The starting design is an 86-residue minibinder that lays its first two helices against the helices of the flagellar protein FliJ from Enterococcus rivorum. All structures and changes in binding described here are computed, and none has been checked by measurement.

Target sequence: MGEQVLRKKLLGIAEAQDENRQDIRLQEENIAQLDSIYTQQNQFFNELQGKWQEHELGSYLAEARDELNYCQQKSLELVTDEMEQFLYEKKNLVDQEEKATEELRFFLSAPSDKKEELKDVY

Starting design: MLELLVRQLRIIYKVIQFVIEAAAGDGKEAPEVEKIAQKYMSRIVDAVIDMVEKFGRKNPDSPETKKIIKKYAQALLEAAQELKED

Predicted starting complex, target first:
């Protein structure tokens, strides 16, 4: 594998790492936004139910709140599962970069035939 | 994920509409309930619509995504108008 091929591979890995970094950052924002939405929903229901504690609307609000809690649980599972995939990809890209870097370093230091043998003699 | 956000929007919209109607029928608590609904309505609905748009961009030409966003943006505007008229 020639030097130009290895350098091109490293450039491709760096581009994938940039995209992965952006994916992670955007997913962190999505998780934070979902958490903020559900925090505000919780406050909304707390204030409403505090006003209508023994009103017949209370059972409707409780059922709606339960359904929203289900949506929250499922939404957070999906975004955290995808975040785990991005983090796994991050690890894989680091491993690929390390391997390609070692291959390039070895190629650049290796003799065409006997450079290392001569180095050992001297 | 888009389906869960739409379901969330639908539930929130129904709760807000139900609260507005109950507040109109119960004159003693109506101003305070209206204040609670106004406080949270735009924050929650706008934030969920923003997330619908983000996840809908995976399919930017999707007519379902555009239809969902338009439907709930119109519903938010109508709910806000009803609160002001109270």
């Amino acid at each position: 594998m020639g030097e130009q091929v290895l350098r091109k591979k490293l450039l491709g890995i760096a581009e994938a790492q940039d995209e992965n970094r952006q994916d992670i950052r955007l997913q962190e924002e999505n998780i934070a936004q979902l958490d903020s939405i559900y925090t505000q929903q919780n406050q909304f229901f707390n204030e409403l139910q505090g006003k209508w504690q023994e009103h017949e609307l209370g059972s409707y609000l409780a059922e709606a709140r339960d359904e929203l809690n289900y949506c929250q649980q499922k939404s957070l599972e999906l975004v955290t599962d995808e975040m785990e995939q991005f983090l796994y990809e991050k690890k894989n890209l680091v491993d690929q970069e390390e391997k390609a870097t070692e291959e390039l370093r070895f190629f650049l230091s290796a003799p065409s035939d006997k450079k290392e043998e001569l180095k050992d003699v001297y | 994920m888009l389906e869960l956000l739409v379901r969330q929007l639908r539930i929130i919209y129904k709760v807000i509409q139900f609260v507005i109607e109950a507040a109109a029928g119960d004159g003693k608590e109506a101003p305070e309930v209206e204040k609670i609904a106004q406080k949270y309505m735009s924050r929650i609905v706008d934030a969920v619509i923003d997330m619908v748009e983000k996840f809908g961009r995976k399919n930017p030409d999707s007519p379902e995504t555009k239809k969902i966003i338009k439907k709930y943006a119109q519903a938010l505007l109508e709910a806000a108008q009803e609160l002001k008229e109270d």

On binder helix 1, I11, V15, F18 and V19 cover a largely hydrophobic stretch of the target that includes F44, F45, L48, W52, L57, Y60 and L68. Helix 2 runs from target W52 back to target N30, with binder E32 and K39 forming salt bridges to target K51 and E47, respectively. Each mutant is built on the best design so far, the incumbent, and compared with it. Residues belong to the binder unless marked as the target's.

If V48T is introduced into helix 2, binding is predicted to stay about the same. Valine rests against target I37, while threonine, similar in size but more polar, only grazes it. Elsewhere, L4 picks up target S75 and R7 picks up target Y70. The starting design remains the incumbent.

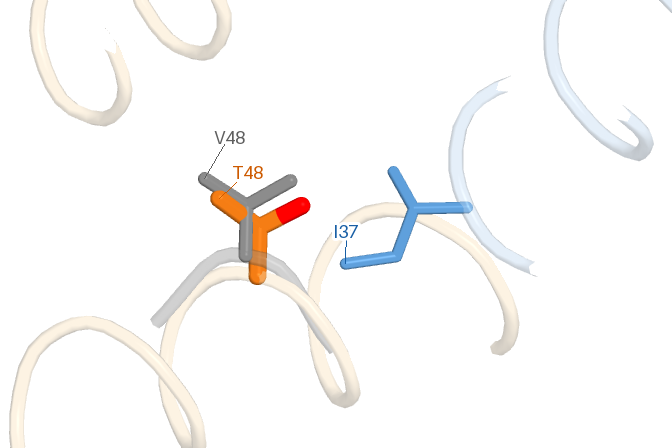
V48T beside target I37, with the old side chain in gray, the new one in orange and the target in blue. These views use one predicted model apiece and draw its polar contacts as dashes; the text follows the consensus of the predictions, so the two can differ.

The Y40F/D50N/M51V/K54N mutant's affinity is estimated to be higher than the incumbent's. All four mutations lie on helix 2. Without its hydroxyl, residue 40 gives up a hydrogen bond to target E47 and settles against target Q40, Q41 and F44. N50 touches target Q33 without the former hydrogen bond, V51 keeps target Q33 and L34 from methionine's wider footprint, and N54 hydrogen-bonds to target E29 and N30 instead of Q33. A better-seated ring may contribute, but no single mutation can take the credit. All four are carried forward.

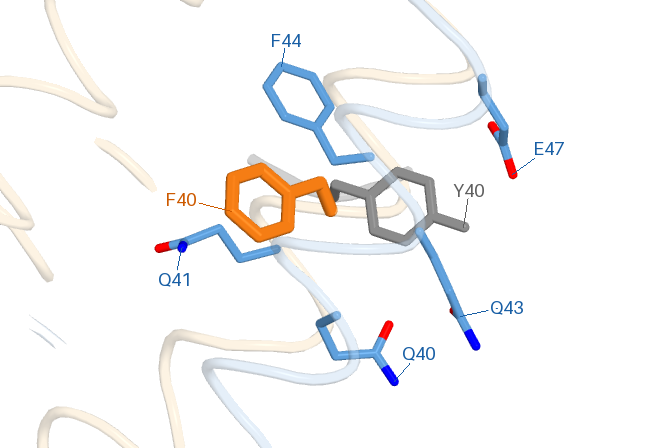
Y40F among target Q40, Q41, Q43, F44 and E47.

With V19E on helix 1, the result is predicted to be a far looser binder than the incumbent. Valine sits against target L48 and W52. Glutamate reaches both, plus target L57, but placing a charge among these nonpolar side chains probably costs much more than the extra contact returns. V15 also loses target F44, and V33 loses target W52.

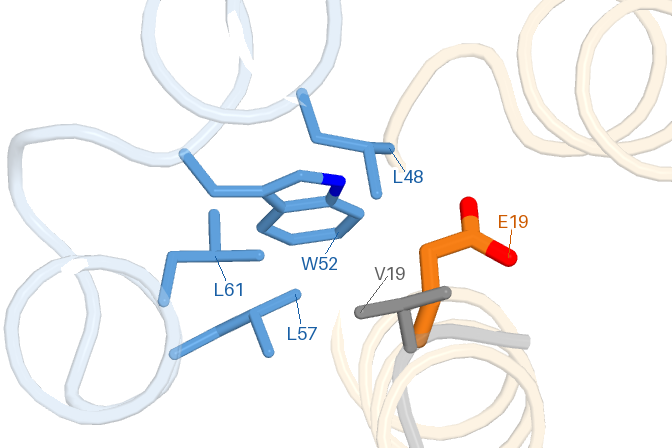
V19E with target L48, W52, L57 and L61.

F18V/V19W/N54L/K58T sharply lowers predicted affinity. On helix 1, the smaller V18 still meets target L57 and Y60, while the bulky W19 extends to target F44, which V15 loses. L54 cannot make asparagine's side-chain hydrogen bonds. In the loop, T58 drops the salt bridges that lysine makes in this incumbent to target E19 and D23. Crowding at one end of the interface and lost polar links at the other could both matter.

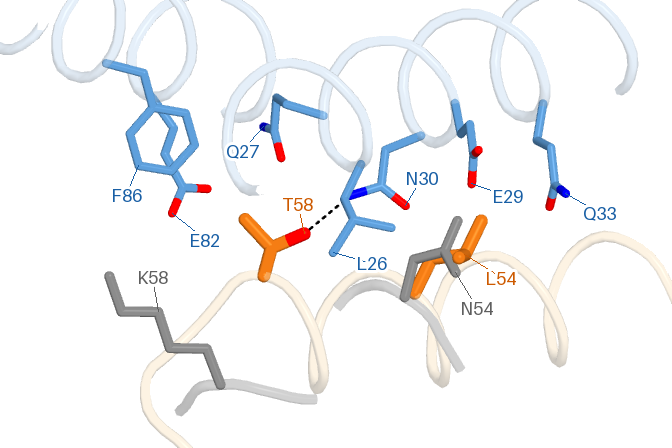
N54L and K58T with target residues including L26, E29, N30 and Q33.

Once V15R is introduced, the design is expected to become a far weaker binder. V15 sits on helix 1 against the aromatic rings of target F44, F45 and Y60, a setting that seems ill suited to a long, charged side chain. The mutant cannot be placed reliably on the target, so this reading rests on valine's contacts alone.

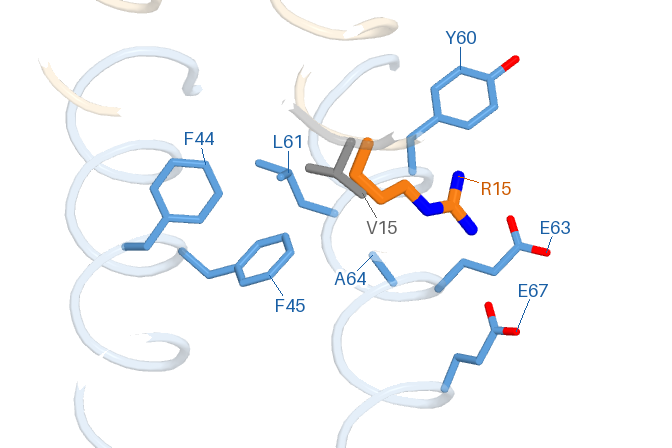
V15R with target residues including F44, F45, Y60 and L61.

Judged against the incumbent, I11M/E32M/K39E/F40Y weakens predicted binding. M32 and E39 give up the salt bridges from helix 2 to target K51 and E47, and E39 puts a negative charge where a positive one complemented the target. M11 adds target A64, and Y40 hydrogen-bonds to target Q41 as Q8 loses its own bond there. The missing charge pairs are a plausible cause, though they are not tested separately.

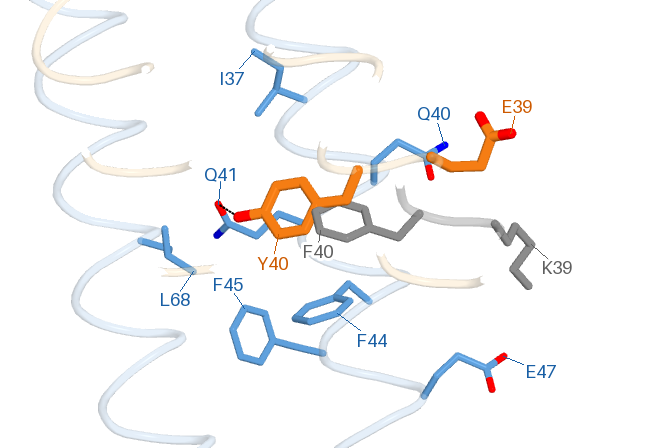
F40Y and K39E with target residues including Q40, Q41, F44 and E47.

If Q8T/F18Q/V33W/A37F is introduced, binding is predicted to weaken. Residue 8 moves its hydrogen bond from target Q41 to target Y38, and Q18 offers a polar amide to target L57 and Y60 in place of an aromatic ring. On helix 2, W33 stays on target W52 and F37 gains a hold on target F44. These larger rings may disturb their neighbours, since V15 loses target F44, I36 loses target L48 and the K39 salt bridge opens.

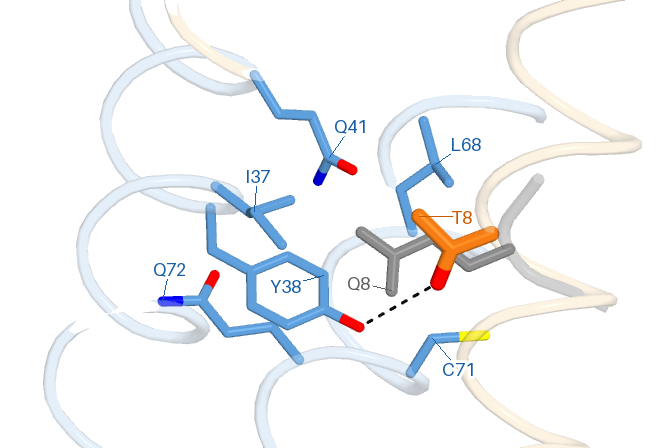
Q8T with target residues including Y38, Q41 and L68.

The R7Y/Q8R/E29Q/A37I mutant's affinity is estimated to be close to the incumbent's. Y7 replaces a salt bridge to target E67 with a hydrogen bond, while R8 keeps the bond to target Q41 and adds one to target Q72. Positions 29 and 37 only skim the target before and after. Lost packing at I44, V51 and F55 may offset the gains, and the incumbent stays.

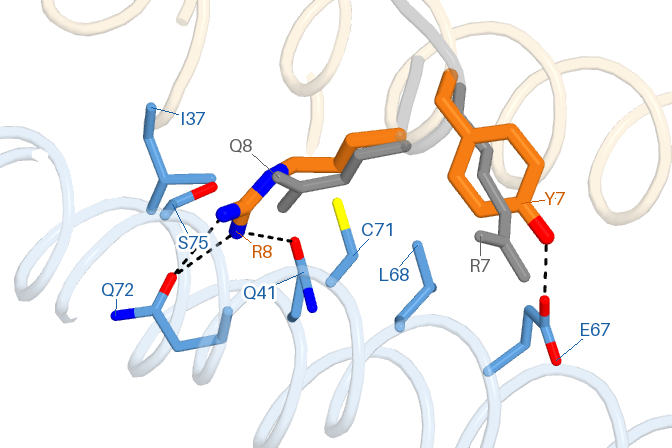
Q8R and R7Y with target residues including Q41, E67, C71 and Q72.

With F18M/E32Y/I36V/F40M, the design is modelled as a far looser binder. The flexible methionines keep the partners of the phenylalanines they replace. Y32 trades the salt bridge with target K51 for a hydrogen bond to target E47, which no longer pairs with K39. The shorter V36 retains target F44 but lets go of target E47 and L48. Thinner packing and broken charge pairs probably add up.

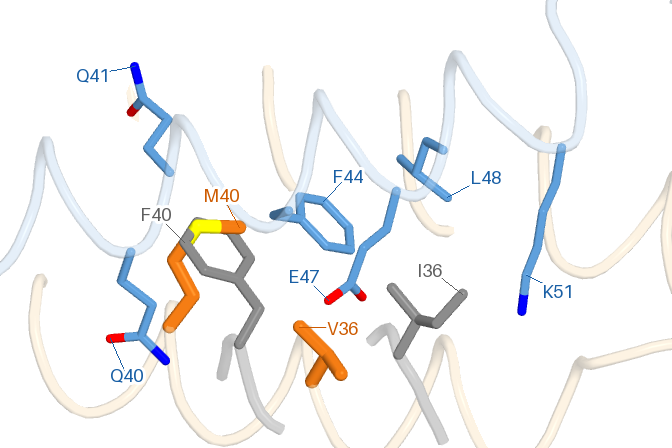
F40M and I36V with target Q40, Q41, F44, E47, L48 and K51.

F55Y raises predicted affinity. Near the end of helix 2, phenylalanine lies against target N30 and V79, whereas tyrosine lies against target E82 and hydrogen-bonds to it. The added hydroxyl probably gives the ring a specific anchor on this polar surface. Nearby, N54 gains contact with target L26 and loses its bond to target N30. F55Y joins the incumbent.

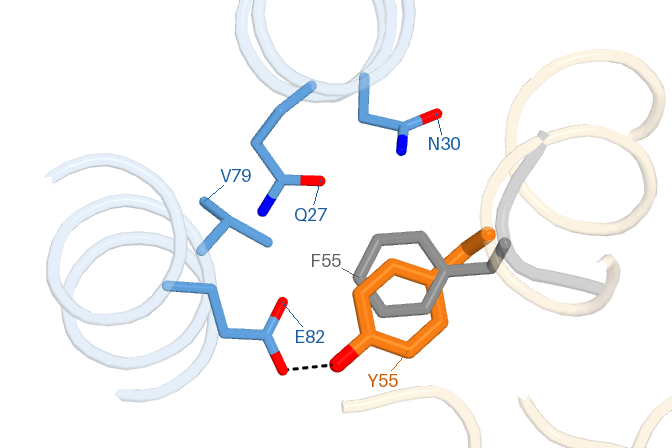
F55Y with target Q27, N30, V79 and E82.

Once I11V/A23D/F40A/R57P is introduced, predicted binding becomes far weaker. A40 keeps only target F44 of the ring's partners, and P57 loses target L26 while putting a helix-breaking residue into helix 2. D23 brings a charge up to target W52, although V11 keeps its contacts and adds target A64. The K39 salt bridge also disappears. The space left by the ring is one of several likely costs.

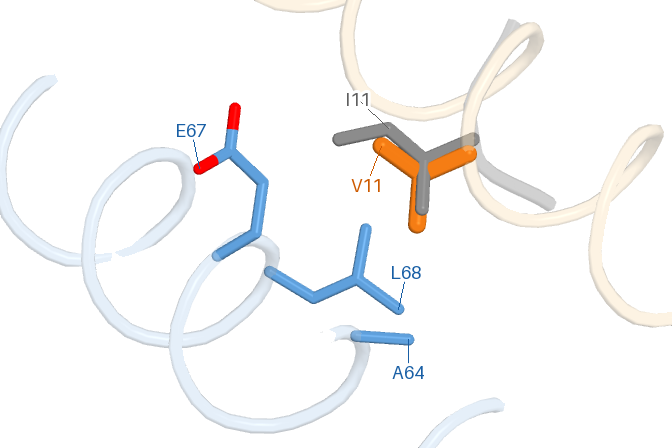
I11V with target A64, E67 and L68.

Compared with the incumbent, K58M diminishes computed binding. The loop lysine forms a salt bridge with target D23. Methionine touches target D23, L26 and F86 but carries no charge, which suggests that the charge pair is worth more here than broader nonpolar contact.

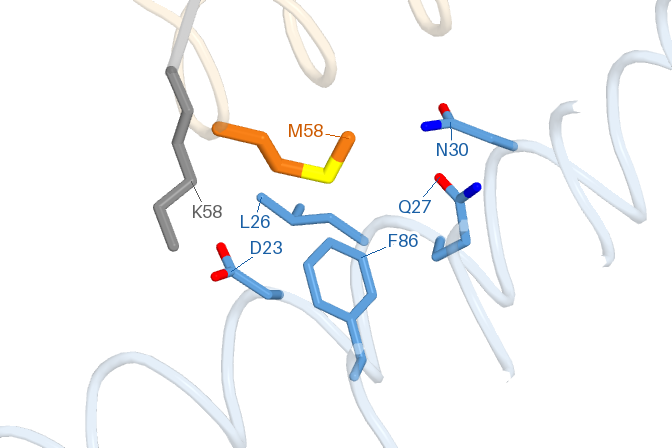
K58M with target D23, L26, Q27, N30 and F86.

If L4I is introduced near the start of helix 1, binding is expected to weaken. Leucine leans on target K74, and isoleucine keeps that contact while adding target C71 and S75. The contacts do not explain the decline.

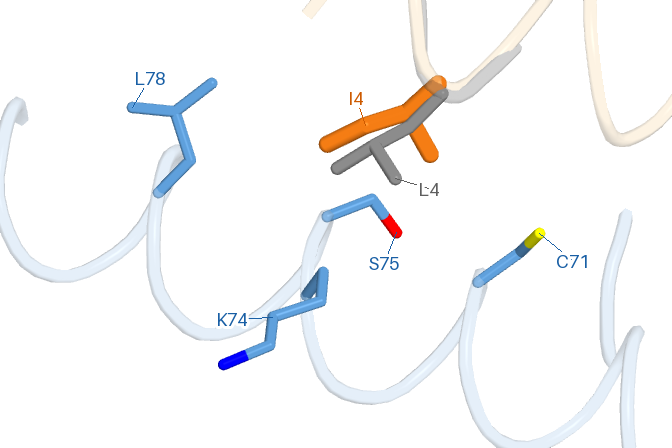
L4I with target C71, K74, S75 and L78.

The K39R mutant's affinity is estimated to be about the same as the incumbent's. Either side chain reaches from helix 2 to form a salt bridge with target E47, so the two positive groups appear interchangeable here. Lysine is retained.

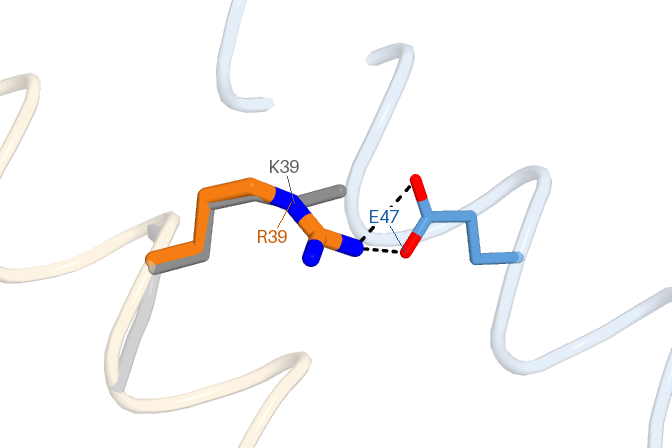
K39R beside target E47.

With V48T, now made on an incumbent carrying Y40F/D50N/M51V/K54N/F55Y, the result is predicted to be a looser binder. Threonine again loosens the contact with target I37, although the same mutation is neutral in the starting design. One possibility is that V48 matters more once M51 no longer helps cover target I37.

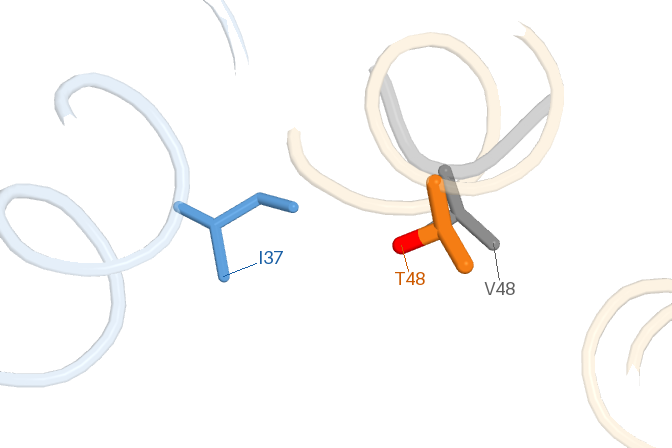
V48T next to target I37.

A47V greatly lowers predicted affinity. Both alanine and valine face target Q33 and I37 from helix 2, but with valine, I44 loses target Q40, N50 loses target Q33 and V51 loses target L34. Losses on both sides suggest that the larger, branched side chain props apart two closely fitting helices.

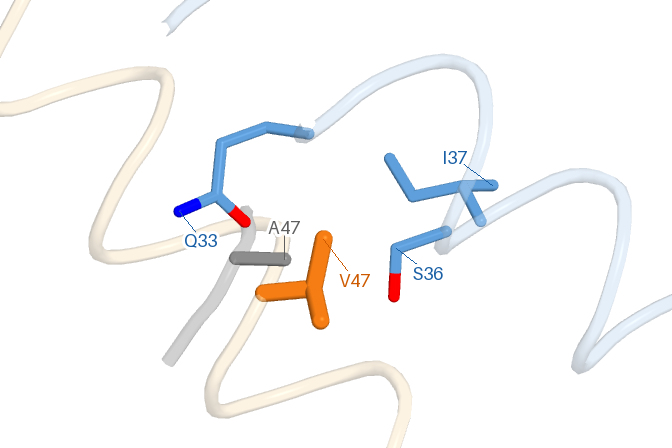
A47V with target Q33, S36 and I37.

Once A22M/I36A/F40Y/R57Q is introduced, the design is predicted to bind far more weakly. A36 no longer reaches target F44 or L48, and Q57 only brushes target L26. M22 gains target W52, and Y40 hydrogen-bonds to target E47 while the K39 salt bridge is lost. Stripping hydrophobic bulk from position 36 is a likely contributor, though its share cannot be separated out.

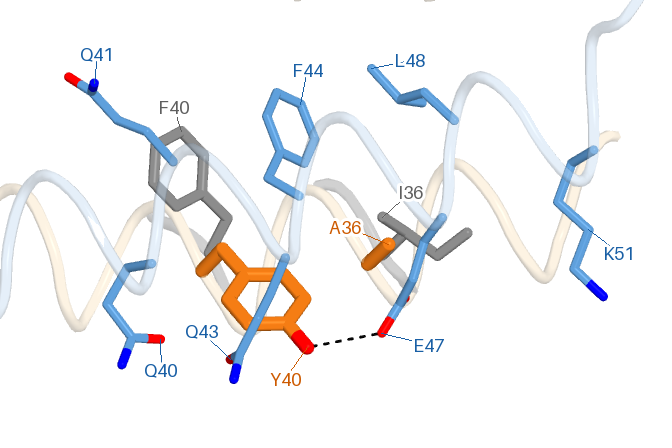
F40Y and I36A with target residues including Q40, F44, E47 and L48.

Judged against the incumbent, A73L reduces predicted binding. The position is on helix 3, and neither side chain makes lasting contact with the target. Direct contacts therefore offer no explanation, though the extra bulk might alter how the binder's own helices fit together.

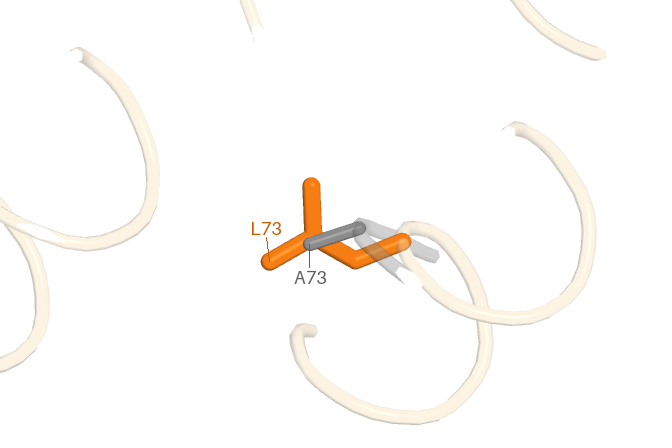
A73L, with no target residue near enough to be drawn.

If A23S/K39R/V48T/E78D is introduced, binding is predicted to weaken. S23 stays against target W52, R39 keeps the salt bridge to target E47, and position 78 on helix 3 has no stable target partner either way. T48 again slips from target I37. V48T is the likeliest cause, since alone it lowers this incumbent's predicted affinity and K39R does not.

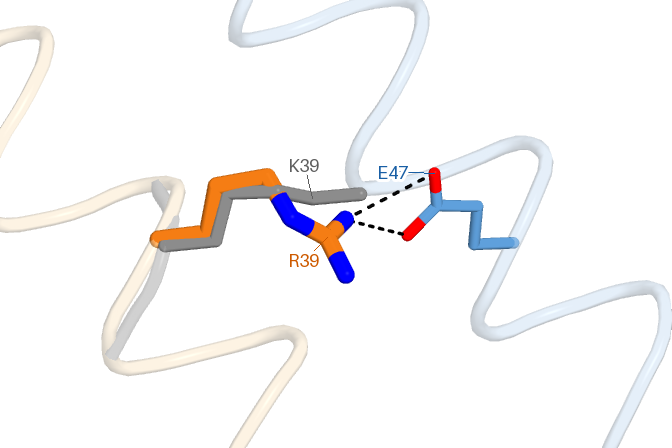
K39R alongside target E47.

The best design overall carries Y40F/D50N/M51V/K54N/F55Y. It is predicted to bind far better than the starting design, and its interface is modelled with confidence.

Final design: MLELLVRQLRIIYKVIQFVIEAAAGDGKEAPEVEKIAQKFMSRIVDAVINVVENYGRKNPDSPETKKIIKKYAQALLEAAQELKED

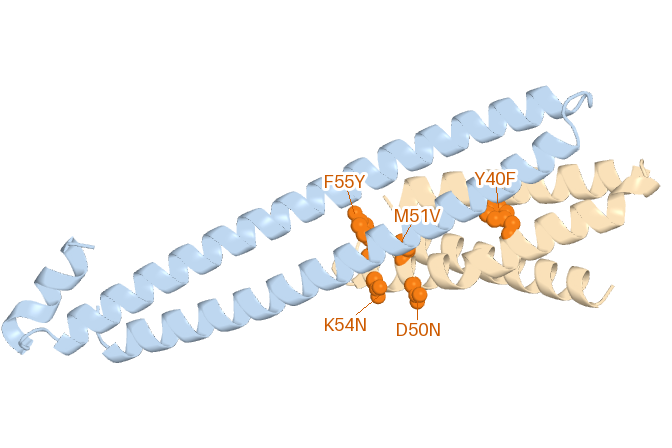
The whole final complex, with the target in pale blue, the binder in pale orange and the side chains that differ from the start as orange spheres.

Against this target, the predictions favor a nonpolar binder face over target F44, F45, L48, W52, L57 and Y60, supplied by V15, F18, V19, I36 and F40. Single mutations argue strongly against arginine at 15 and glutamate at 19. Support for phenylalanine at 18 and 40 and isoleucine at 36 is less direct, because those positions change only in combinations. Where helix 2 passes target Q33 and I37, a small alanine is preferred at 47 and, in the improved design, a nonpolar valine at 48.

Around that core, the predictions favor matched polar partners: tyrosine at 55 for target E82, lysine at 58 for target D23, and lysine or arginine at 39 for target E47. E32 opposite target K51 and the N50, V51 and N54 set are also worth keeping, on evidence from combined mutations. The changes to avoid are charge in the hydrophobic patch, extra bulk at 47, and combinations that shrink 36 or 40 or break the flanking salt bridges. Even the conservative L4I and the off-interface A73L carry a predicted cost, so leucine at 4 and alanine at 73 remain the favored choices.